An exposed β-strand poses an awkward chemical problem. Its backbone offers hydrogen bonds to almost any strand that lies alongside it, so a binder needs side chains that recognize the particular surface around it. The site here was such a strand, in bacterial S-adenosylmethionine decarboxylase.

The target had this sequence: MARDDYKRTEINGIKYYGKHLMLTAVACNENLLSIEKLSMFVKEMIPKIDMVSFGDLVIHRFGEGKEVGISAVQLIVTSAITIHTNDGARDMYLDVFSCKWYDENIIVDMVKEFFAPESMHVANVLRR

The starting design, a 76-residue minibinder, had this one: NIPYVIKLTYTLKDKNGDDLAFVTETVYLKREPSRKTLNRILASKQNLKEEQEKQGSKDSVKSVEKAIAVVEKLLQ

Modelled complex:
Amino acid sequence: MARDDYKRTEINGIKYYGKHLMLTAVACNENLLSIEKLSMFVKEMIPKIDMVSFGDLVIHRFGEGKEVGISAVQLIVTSAITIHTNDGARDMYLDVFSCKWYDENIIVDMVKEFFAPESMHVANVLRR
Amino acid sequence: NIPYVIKLTYTLKDKNGDDLAFVTETVYLKREPSRKTLNRILASKQNLKEEQEKQGSKDSVKSVEKAIAVVEKLLQ
Repeated sequence: MARDDYKRTEINGIKYYGKHLMLTAVACNENLLSIEKLSMFVKEMIPKIDMVSFGDLVIHRFGEGKEVGISAVQLIVTSAITIHTNDGARDMYLDVFSCKWYDENIIVDMVKEFFAPESMHVANVLRR
Repeated sequence: NIPYVIKLTYTLKDKNGDDLAFVTETVYLKREPSRKTLNRILASKQNLKEEQEKQGSKDSVKSVEKAIAVVEKLLQ
């Protein structure tokens, strides 16, 4: 049995396990301070990127002082979505990792719509 | 709306030339990127280049140098 047979993506003879999107959204609006808005964001994103949730969304406010924010983790059938925020800065750190391809532009558009950041930095990595 | 976009693409490889990661970075800004912003991006890619040099990956260094050149052109 070949060691990489479980990997779905092959480009120019190279097999990749999946795509990891790392998005930083800077200076978001007040929706970022809301567990309810972040929950809605995750739940709406999953079907839009053609994914399926697996289990319940884990989302909690925690931290102290300058580090107070919200963290969220949602398993999807093809891997996971995570979010970490900072209340004071209104910055969001979003990870979408999946072995199934997805269109990052859908995610970027949703971030703009929900949180209206001043800027975003998006990195996509194909992971072996 | 966020109309200003800077896009950088590079491949990271191990010392044997085998691909480790294909990376696309996109920076979205509401305002025209300042020289401060461009210099910070440049410094970030220069740090990555140095780390790849330490690991002996000449192909990664070449790939990151192309991304550095994109930022340097925007600074001119």

All structures and outcomes were computed judgments of the interface, and no experiment supported them. In the starting model, the binder's second strand and the loop after it paired with the target's backbone from Glu118 to Leu126. Each variant was compared with the parent sequence, meaning the best design up to that point, and every change was in the binder.

The first variant combined D19V and V27F. Asp19, in a loop, touched target Ile14 and made a backbone hydrogen bond to Arg128, while Val27, on the pairing strand, rested against target His121. The predicted effect was positive, and both changes were kept. The new residues had the same partners. Valine plausibly suited the nonpolar Ile14, and phenylalanine may have covered the histidine ring better, but neither could be credited alone.

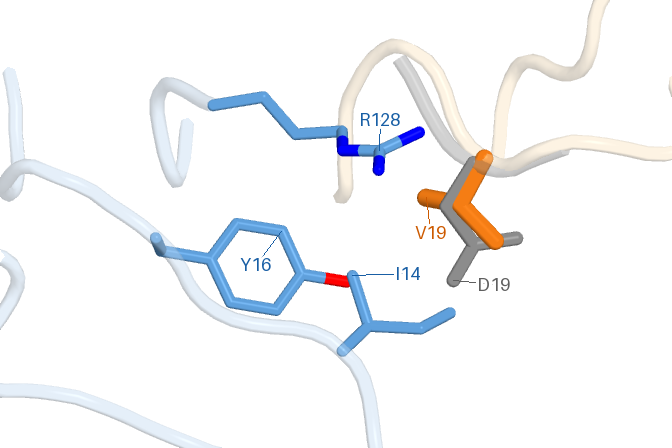
D19V is shown with the old side chain in gray, the new in orange, and target Ile14, Tyr16 and Arg128 in blue. Only one of the repeated predictions is pictured each time, with dashes for its possible hydrogen bonds; the text follows the consensus of the predictions, so the two can differ.

Next came T24Q with F27G. Thr24 paired its backbone with target Asn124, and Phe27 lay against target His121. The predicted effect was strongly negative, and the parent sequence stood. The binder could no longer be placed reliably, leaving no contacts to interpret, though glycine may have both loosened the strand and uncovered the histidine.

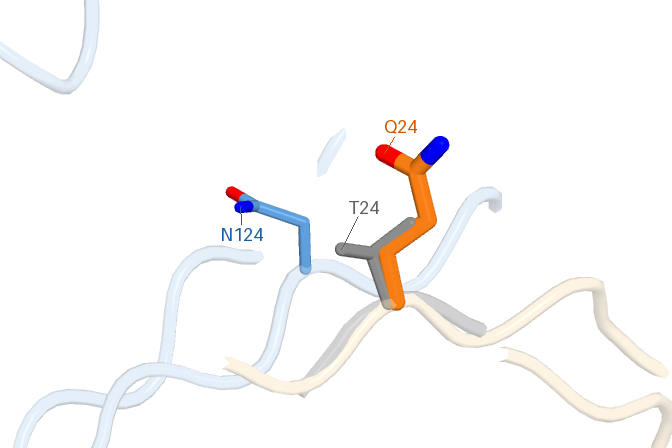
T24Q is shown with target Asn124.

E25Q and K30R altered two charged residues. Glu25 hydrogen-bonded to target His121 and touched Ala123, while Lys30 held target Glu118 through backbone pairing and a salt bridge. This pair had a negative predicted effect and was dropped. Gln25 kept the hydrogen bond but lost Ala123, and Arg30 traded the salt bridge for hydrogen bonds to the backbone of target Ala116 and Pro117. Losing the acid beside the histidine was one possible cause.

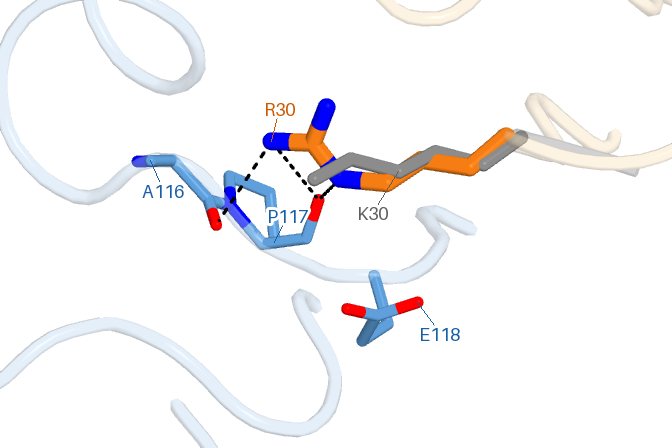
K30R is shown with target Ala116, Pro117 and Glu118.

N16K replaced a loop asparagine that had no lasting contact with the target. The predicted effect was neutral, and asparagine stayed. Lysine found no steady partner either, which probably explained the indifference.

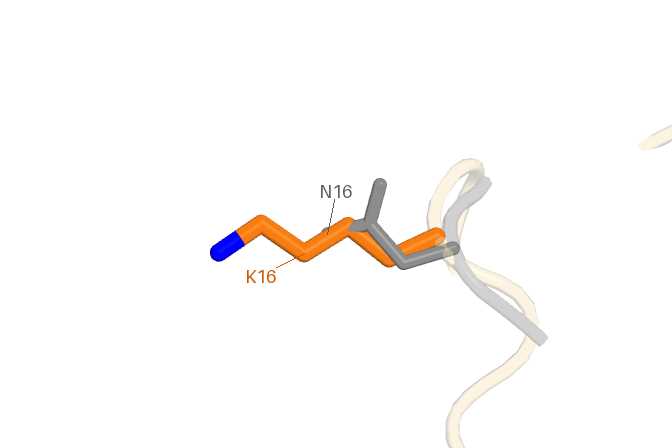
N16K is shown with no target residue near enough to draw.

I2Y changed a loop residue near the binder's amino terminus, where isoleucine leaned on Lys112 in a target helix. Here the predicted effect was positive, and Tyr2 joined the parent sequence. It kept Lys112, reached target Pro117 and Met120, and hydrogen-bonded to the Pro117 backbone. The larger ring seemed to bridge helix and strand, and the gain came even though binder Lys30 lost its salt bridge to target Glu118.

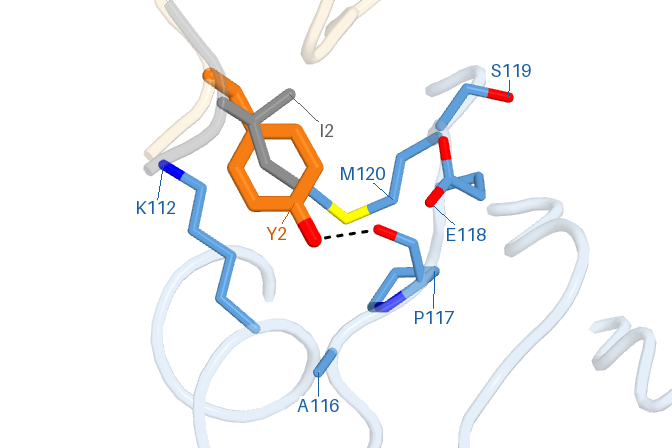
I2Y is shown with target Lys112 and Ala116 through Met120.

Y2Q then put glutamine in place of that ring, amid target Lys112, Pro117 and Met120. The predicted effect was negative, so tyrosine remained. Glutamine preserved the Lys112 contact and the hydrogen bond but lost the packing against Pro117 and Met120, suggesting that the ring's broad surface supplied something a hydrogen bond could not.

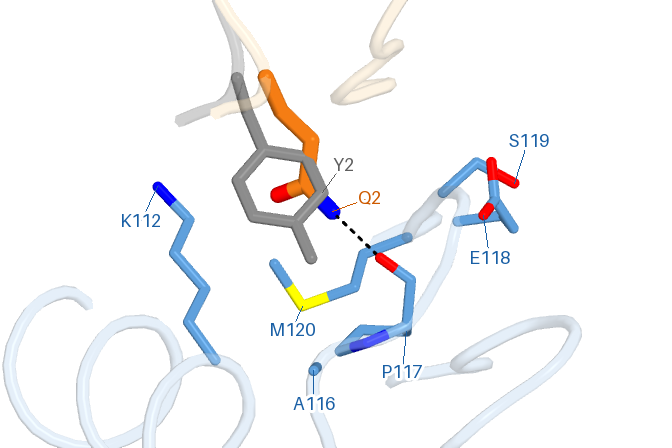
Y2Q is shown with target Lys112 and Ala116 through Met120.

F22A trimmed a strand residue that met target Leu126 through both packing and backbone pairing. The prediction hardly moved, and the parent sequence was retained. Alanine maintained both interactions, so the ring appeared dispensable.

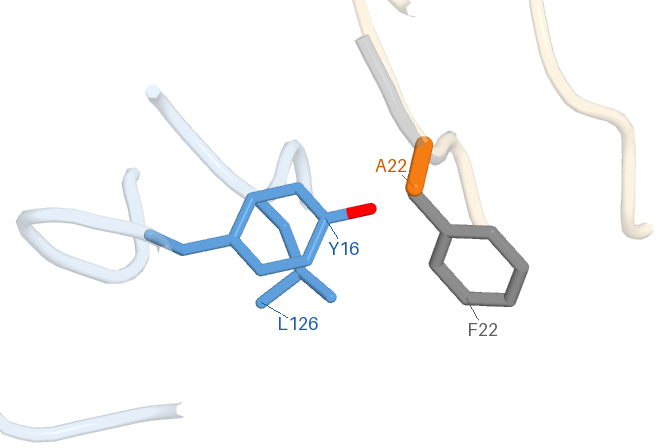
F22A is shown with target Tyr16 and Leu126.

F22Y instead added a hydroxyl to the ring beside target Leu126. Its predicted effect was also neutral, and it was not adopted. Tyrosine kept the old contacts and reached target Tyr16, apparently to little benefit.

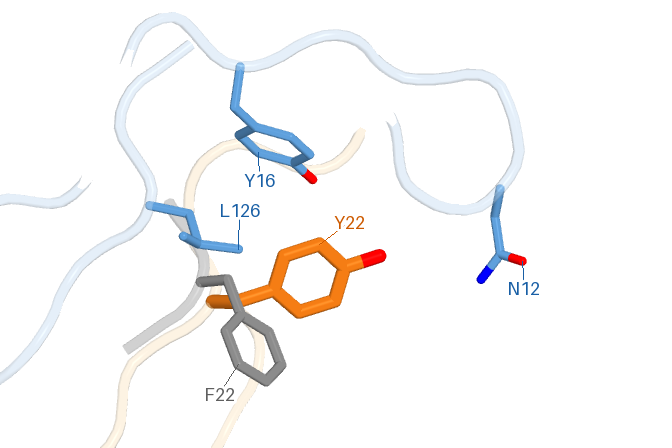
F22Y is shown with target Asn12, Tyr16 and Leu126.

E25K reversed the charge of the glutamate that hydrogen-bonded to target His121. A strongly negative predicted effect left Glu25 in place. Lysine still bonded to His121 and also touched target Ala123, so the contacts did not explain the drop. Charge might have, since a histidine that is partly protonated would favor an acidic neighbor over a basic one.

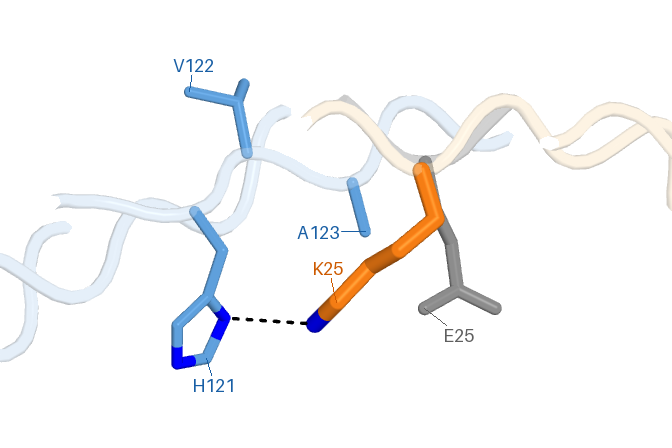
E25K is shown with target His121, Val122 and Ala123.

Another variant joined F22V, at the contact with target Leu126, to R31E, in the loop where arginine formed a salt bridge with target Glu118. Together they made little predicted difference, and neither was kept. Val22 held Leu126 and added target Tyr16, while Glu31 had no stable partner. Unless the changes offset each other, that salt bridge seemed to be worth little.

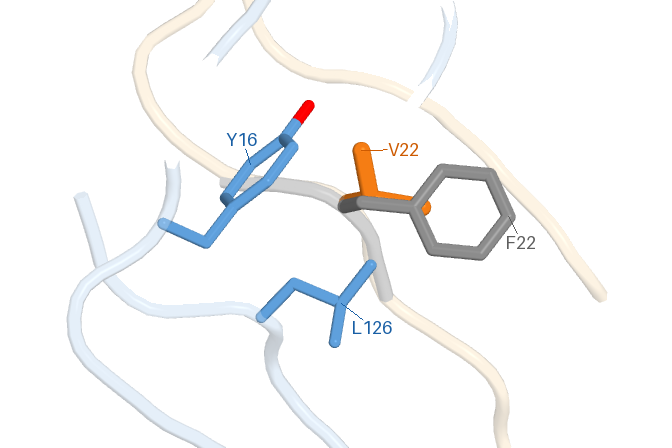
F22V is shown with target Tyr16 and Leu126.

T24S and E25H changed strand neighbors, the threonine paired with target Asn124 and the glutamate bonded to target His121. The predicted effect was negative, and both were discarded. Those hydrogen bonds survived, and His25 also touched target Ala123. The result again fitted a preference for an acid at position 25, although serine's weaker tendency to form strands could have contributed.

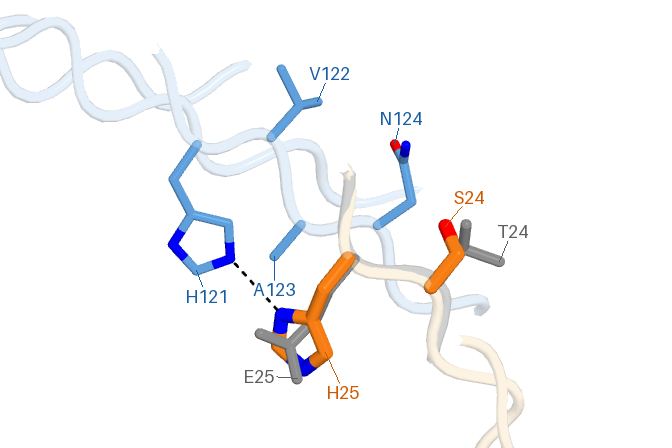
E25H and T24S are shown with target His121 through Asn124.

D18E and L29Y lay toward opposite ends of the interface. Loop residue Asp18 only grazed target Arg128, and strand residue Leu29 scarcely reached target Glu118 and Ser119. Their joint predicted effect was positive, and both entered the parent sequence. Glu18 formed a salt bridge with Arg128, Tyr29 settled against Ser119, and binder Lys30 gained a hydrogen bond to the backbone of target Ala116. Longer reach probably helped at one or both positions.

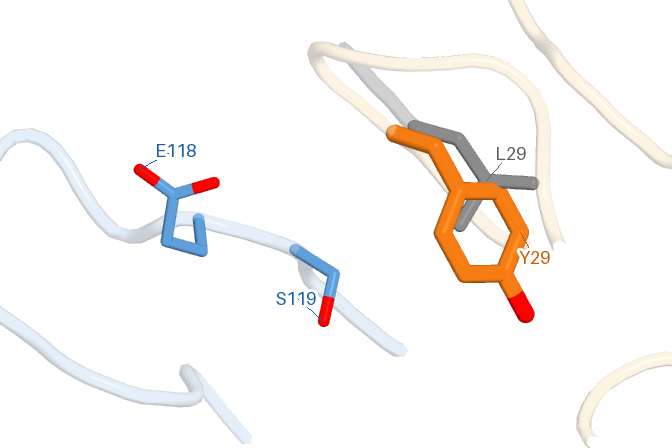
L29Y is shown with target Glu118 and Ser119.

L20M and F27L replaced a strand leucine that brushed target Arg128 and the ring against target His121. The predicted effect proved negative, and the pair was set aside. Met20 stayed at the margin and Leu27 still touched His121, so the contacts offered no clear reason. An aliphatic side chain may have matched the flat histidine less well.

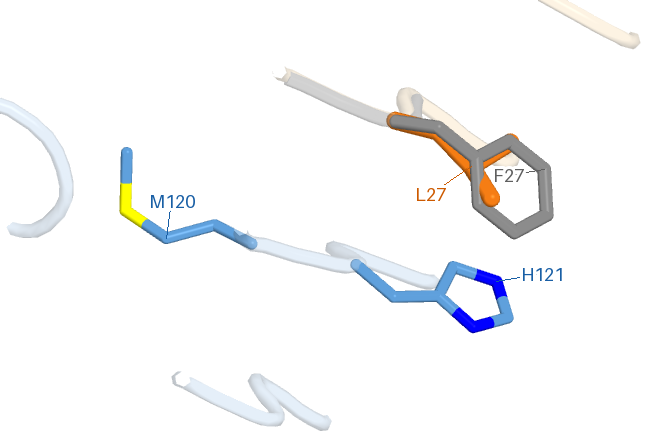
F27L is shown with target Met120 and His121.

F22L and R31Y revisited the phenylalanine on target Leu126 and the arginine paired with target Glu118. With a neutral predicted effect, the parent sequence held. Leucine preserved the Leu126 interactions and Tyr31 made no persistent contact, another suggestion that this salt bridge was optional.

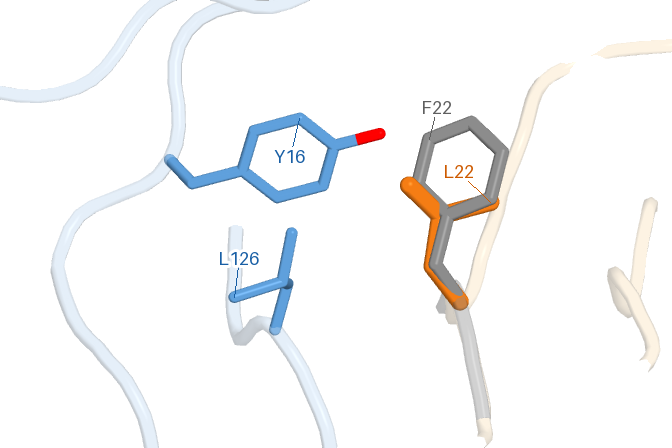
F22L is shown with target Tyr16 and Leu126.

F22V and F27Y changed the rings facing target Leu126 and His121, respectively. The predicted effect was negligible, and neither went forward. Val22 retained Leu126, while Tyr27 lay against His121 and added a hydrogen bond to it. Either aromatic ring seemed acceptable at position 27.

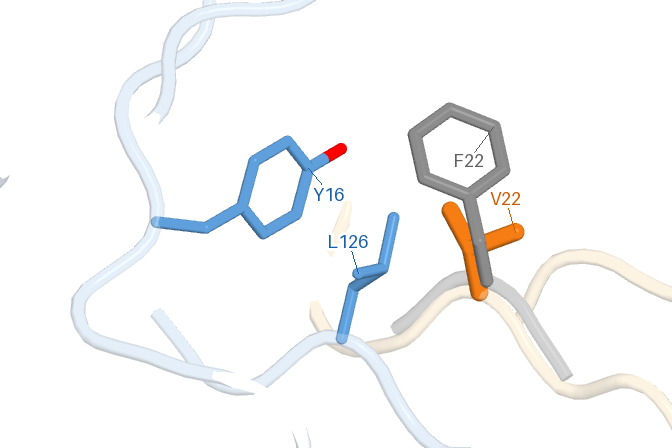
F22V is shown with target Tyr16 and Leu126.

F22P came with E50K. Phe22 still paired with target Leu126, whereas Glu50 sat in a binder helix without steady target contact. The predicted effect was positive, and both were carried forward. Pro22 touched target Tyr16 and Leu126 and kept the backbone hydrogen bond, presumably through its carbonyl, since proline has no amide hydrogen. Reaching Tyr16 had not helped earlier variants, so backbone stiffening was a likelier contribution. Lys50 gained no contact but could have acted through charge or helix stability.

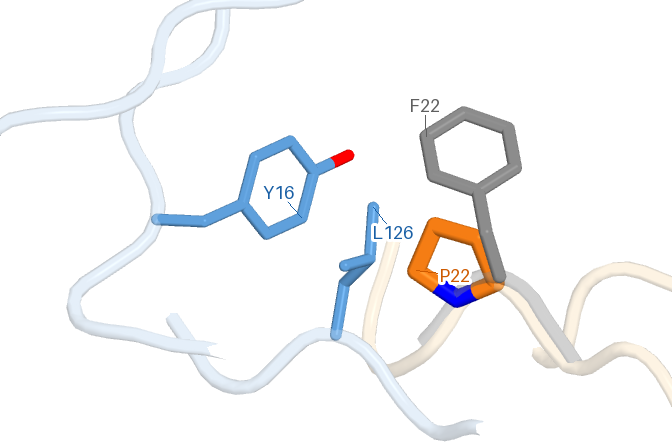
F22P is shown with target Tyr16 and Leu126.

F27I and K30M replaced the ring on target His121 and the lysine bonded to the backbone of target Ala116 and Glu118. This variant was dropped after a negative predicted effect. Ile27 still touched His121, and Met30 kept Glu118 but lost the bond to Ala116. The missing ring, the missing bond or both could have been responsible.

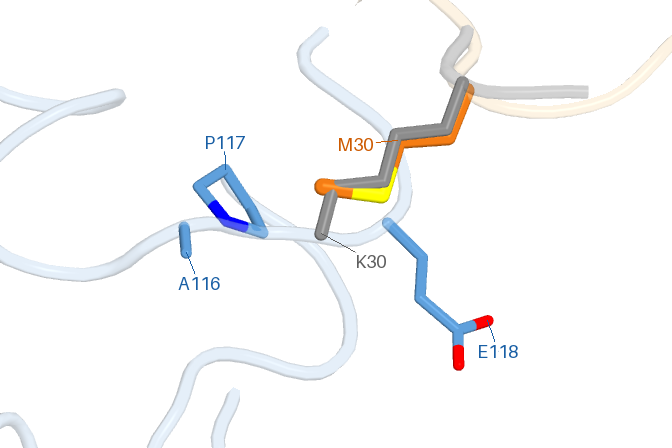
K30M is shown with target Ala116, Pro117 and Glu118.

V19I and P22V changed the valine beside target Ile14 and Arg128 and the proline against target Tyr16 and Leu126. The predicted effect was negative, leaving the parent sequence intact. Ile19 made the same contacts as valine, while Val22 kept Leu126 but lost Tyr16. Giving up proline's rigidity was a plausible cost, though extra bulk at position 19 could not be excluded.

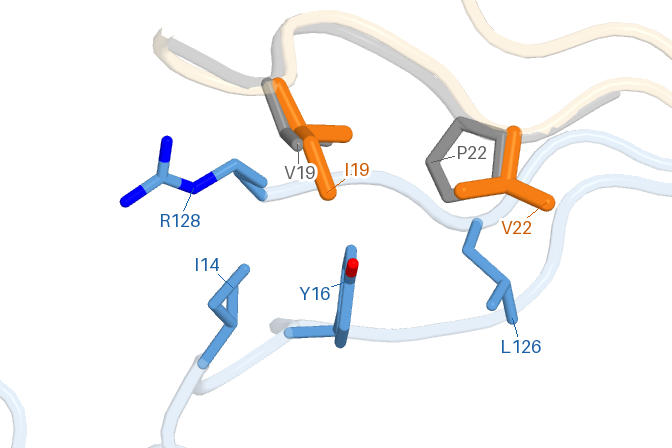
P22V and V19I are shown with target Ile14, Tyr16, Leu126 and Arg128.

The best design overall therefore carried I2Y, D18E, D19V, F22P, V27F, L29Y and E50K. It ranked far above the start, and its interface was predicted with confidence.

Its sequence was: NYPYVIKLTYTLKDKNGEVLAPVTETFYYKREPSRKTLNRILASKQNLKKEQEKQGSKDSVKSVEKAIAVVEKLLQ

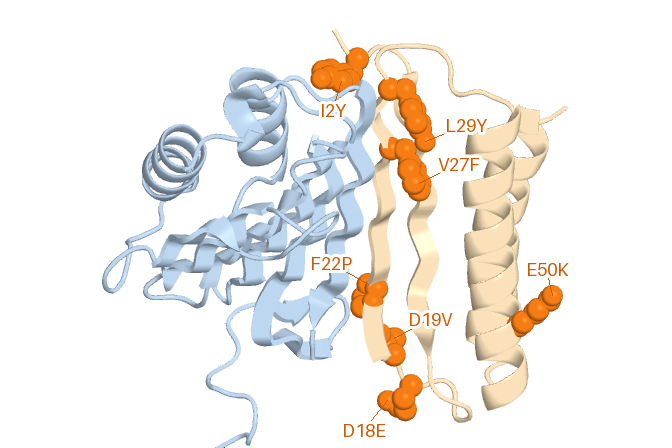
The final complex is shown with the target in pale blue, the binder in pale orange, and side chains that differ from the start as orange spheres.

The predictions favored a binder built on backbone pairing, with positions 22, 24, 26, 28 and 30 meeting target Leu126, Asn124, Val122, Met120 and Glu118. Binder Val23 against target Val125, and binder Tyr28 against target Val108, Met120 and Val122, added nonpolar contact, though neither was varied. The clearest side-chain preferences were tyrosine at position 2, spanning target Lys112, Pro117 and Met120, and glutamate at 25, beside target His121.

On the weaker evidence of paired changes, the predictions also favored an aromatic ring at 27, valine at 19, tyrosine at 29 and lysine at 30. Position 22 tolerated many side chains, with proline possibly best, and position 31 seemed permissive. Binder Glu18 and Lys50 accompanied gains but were not among the final model's steady contacts. The things to avoid were a positive charge at 25, loss of the ring at 2 and, less certainly, glycine or an aliphatic side chain at 27.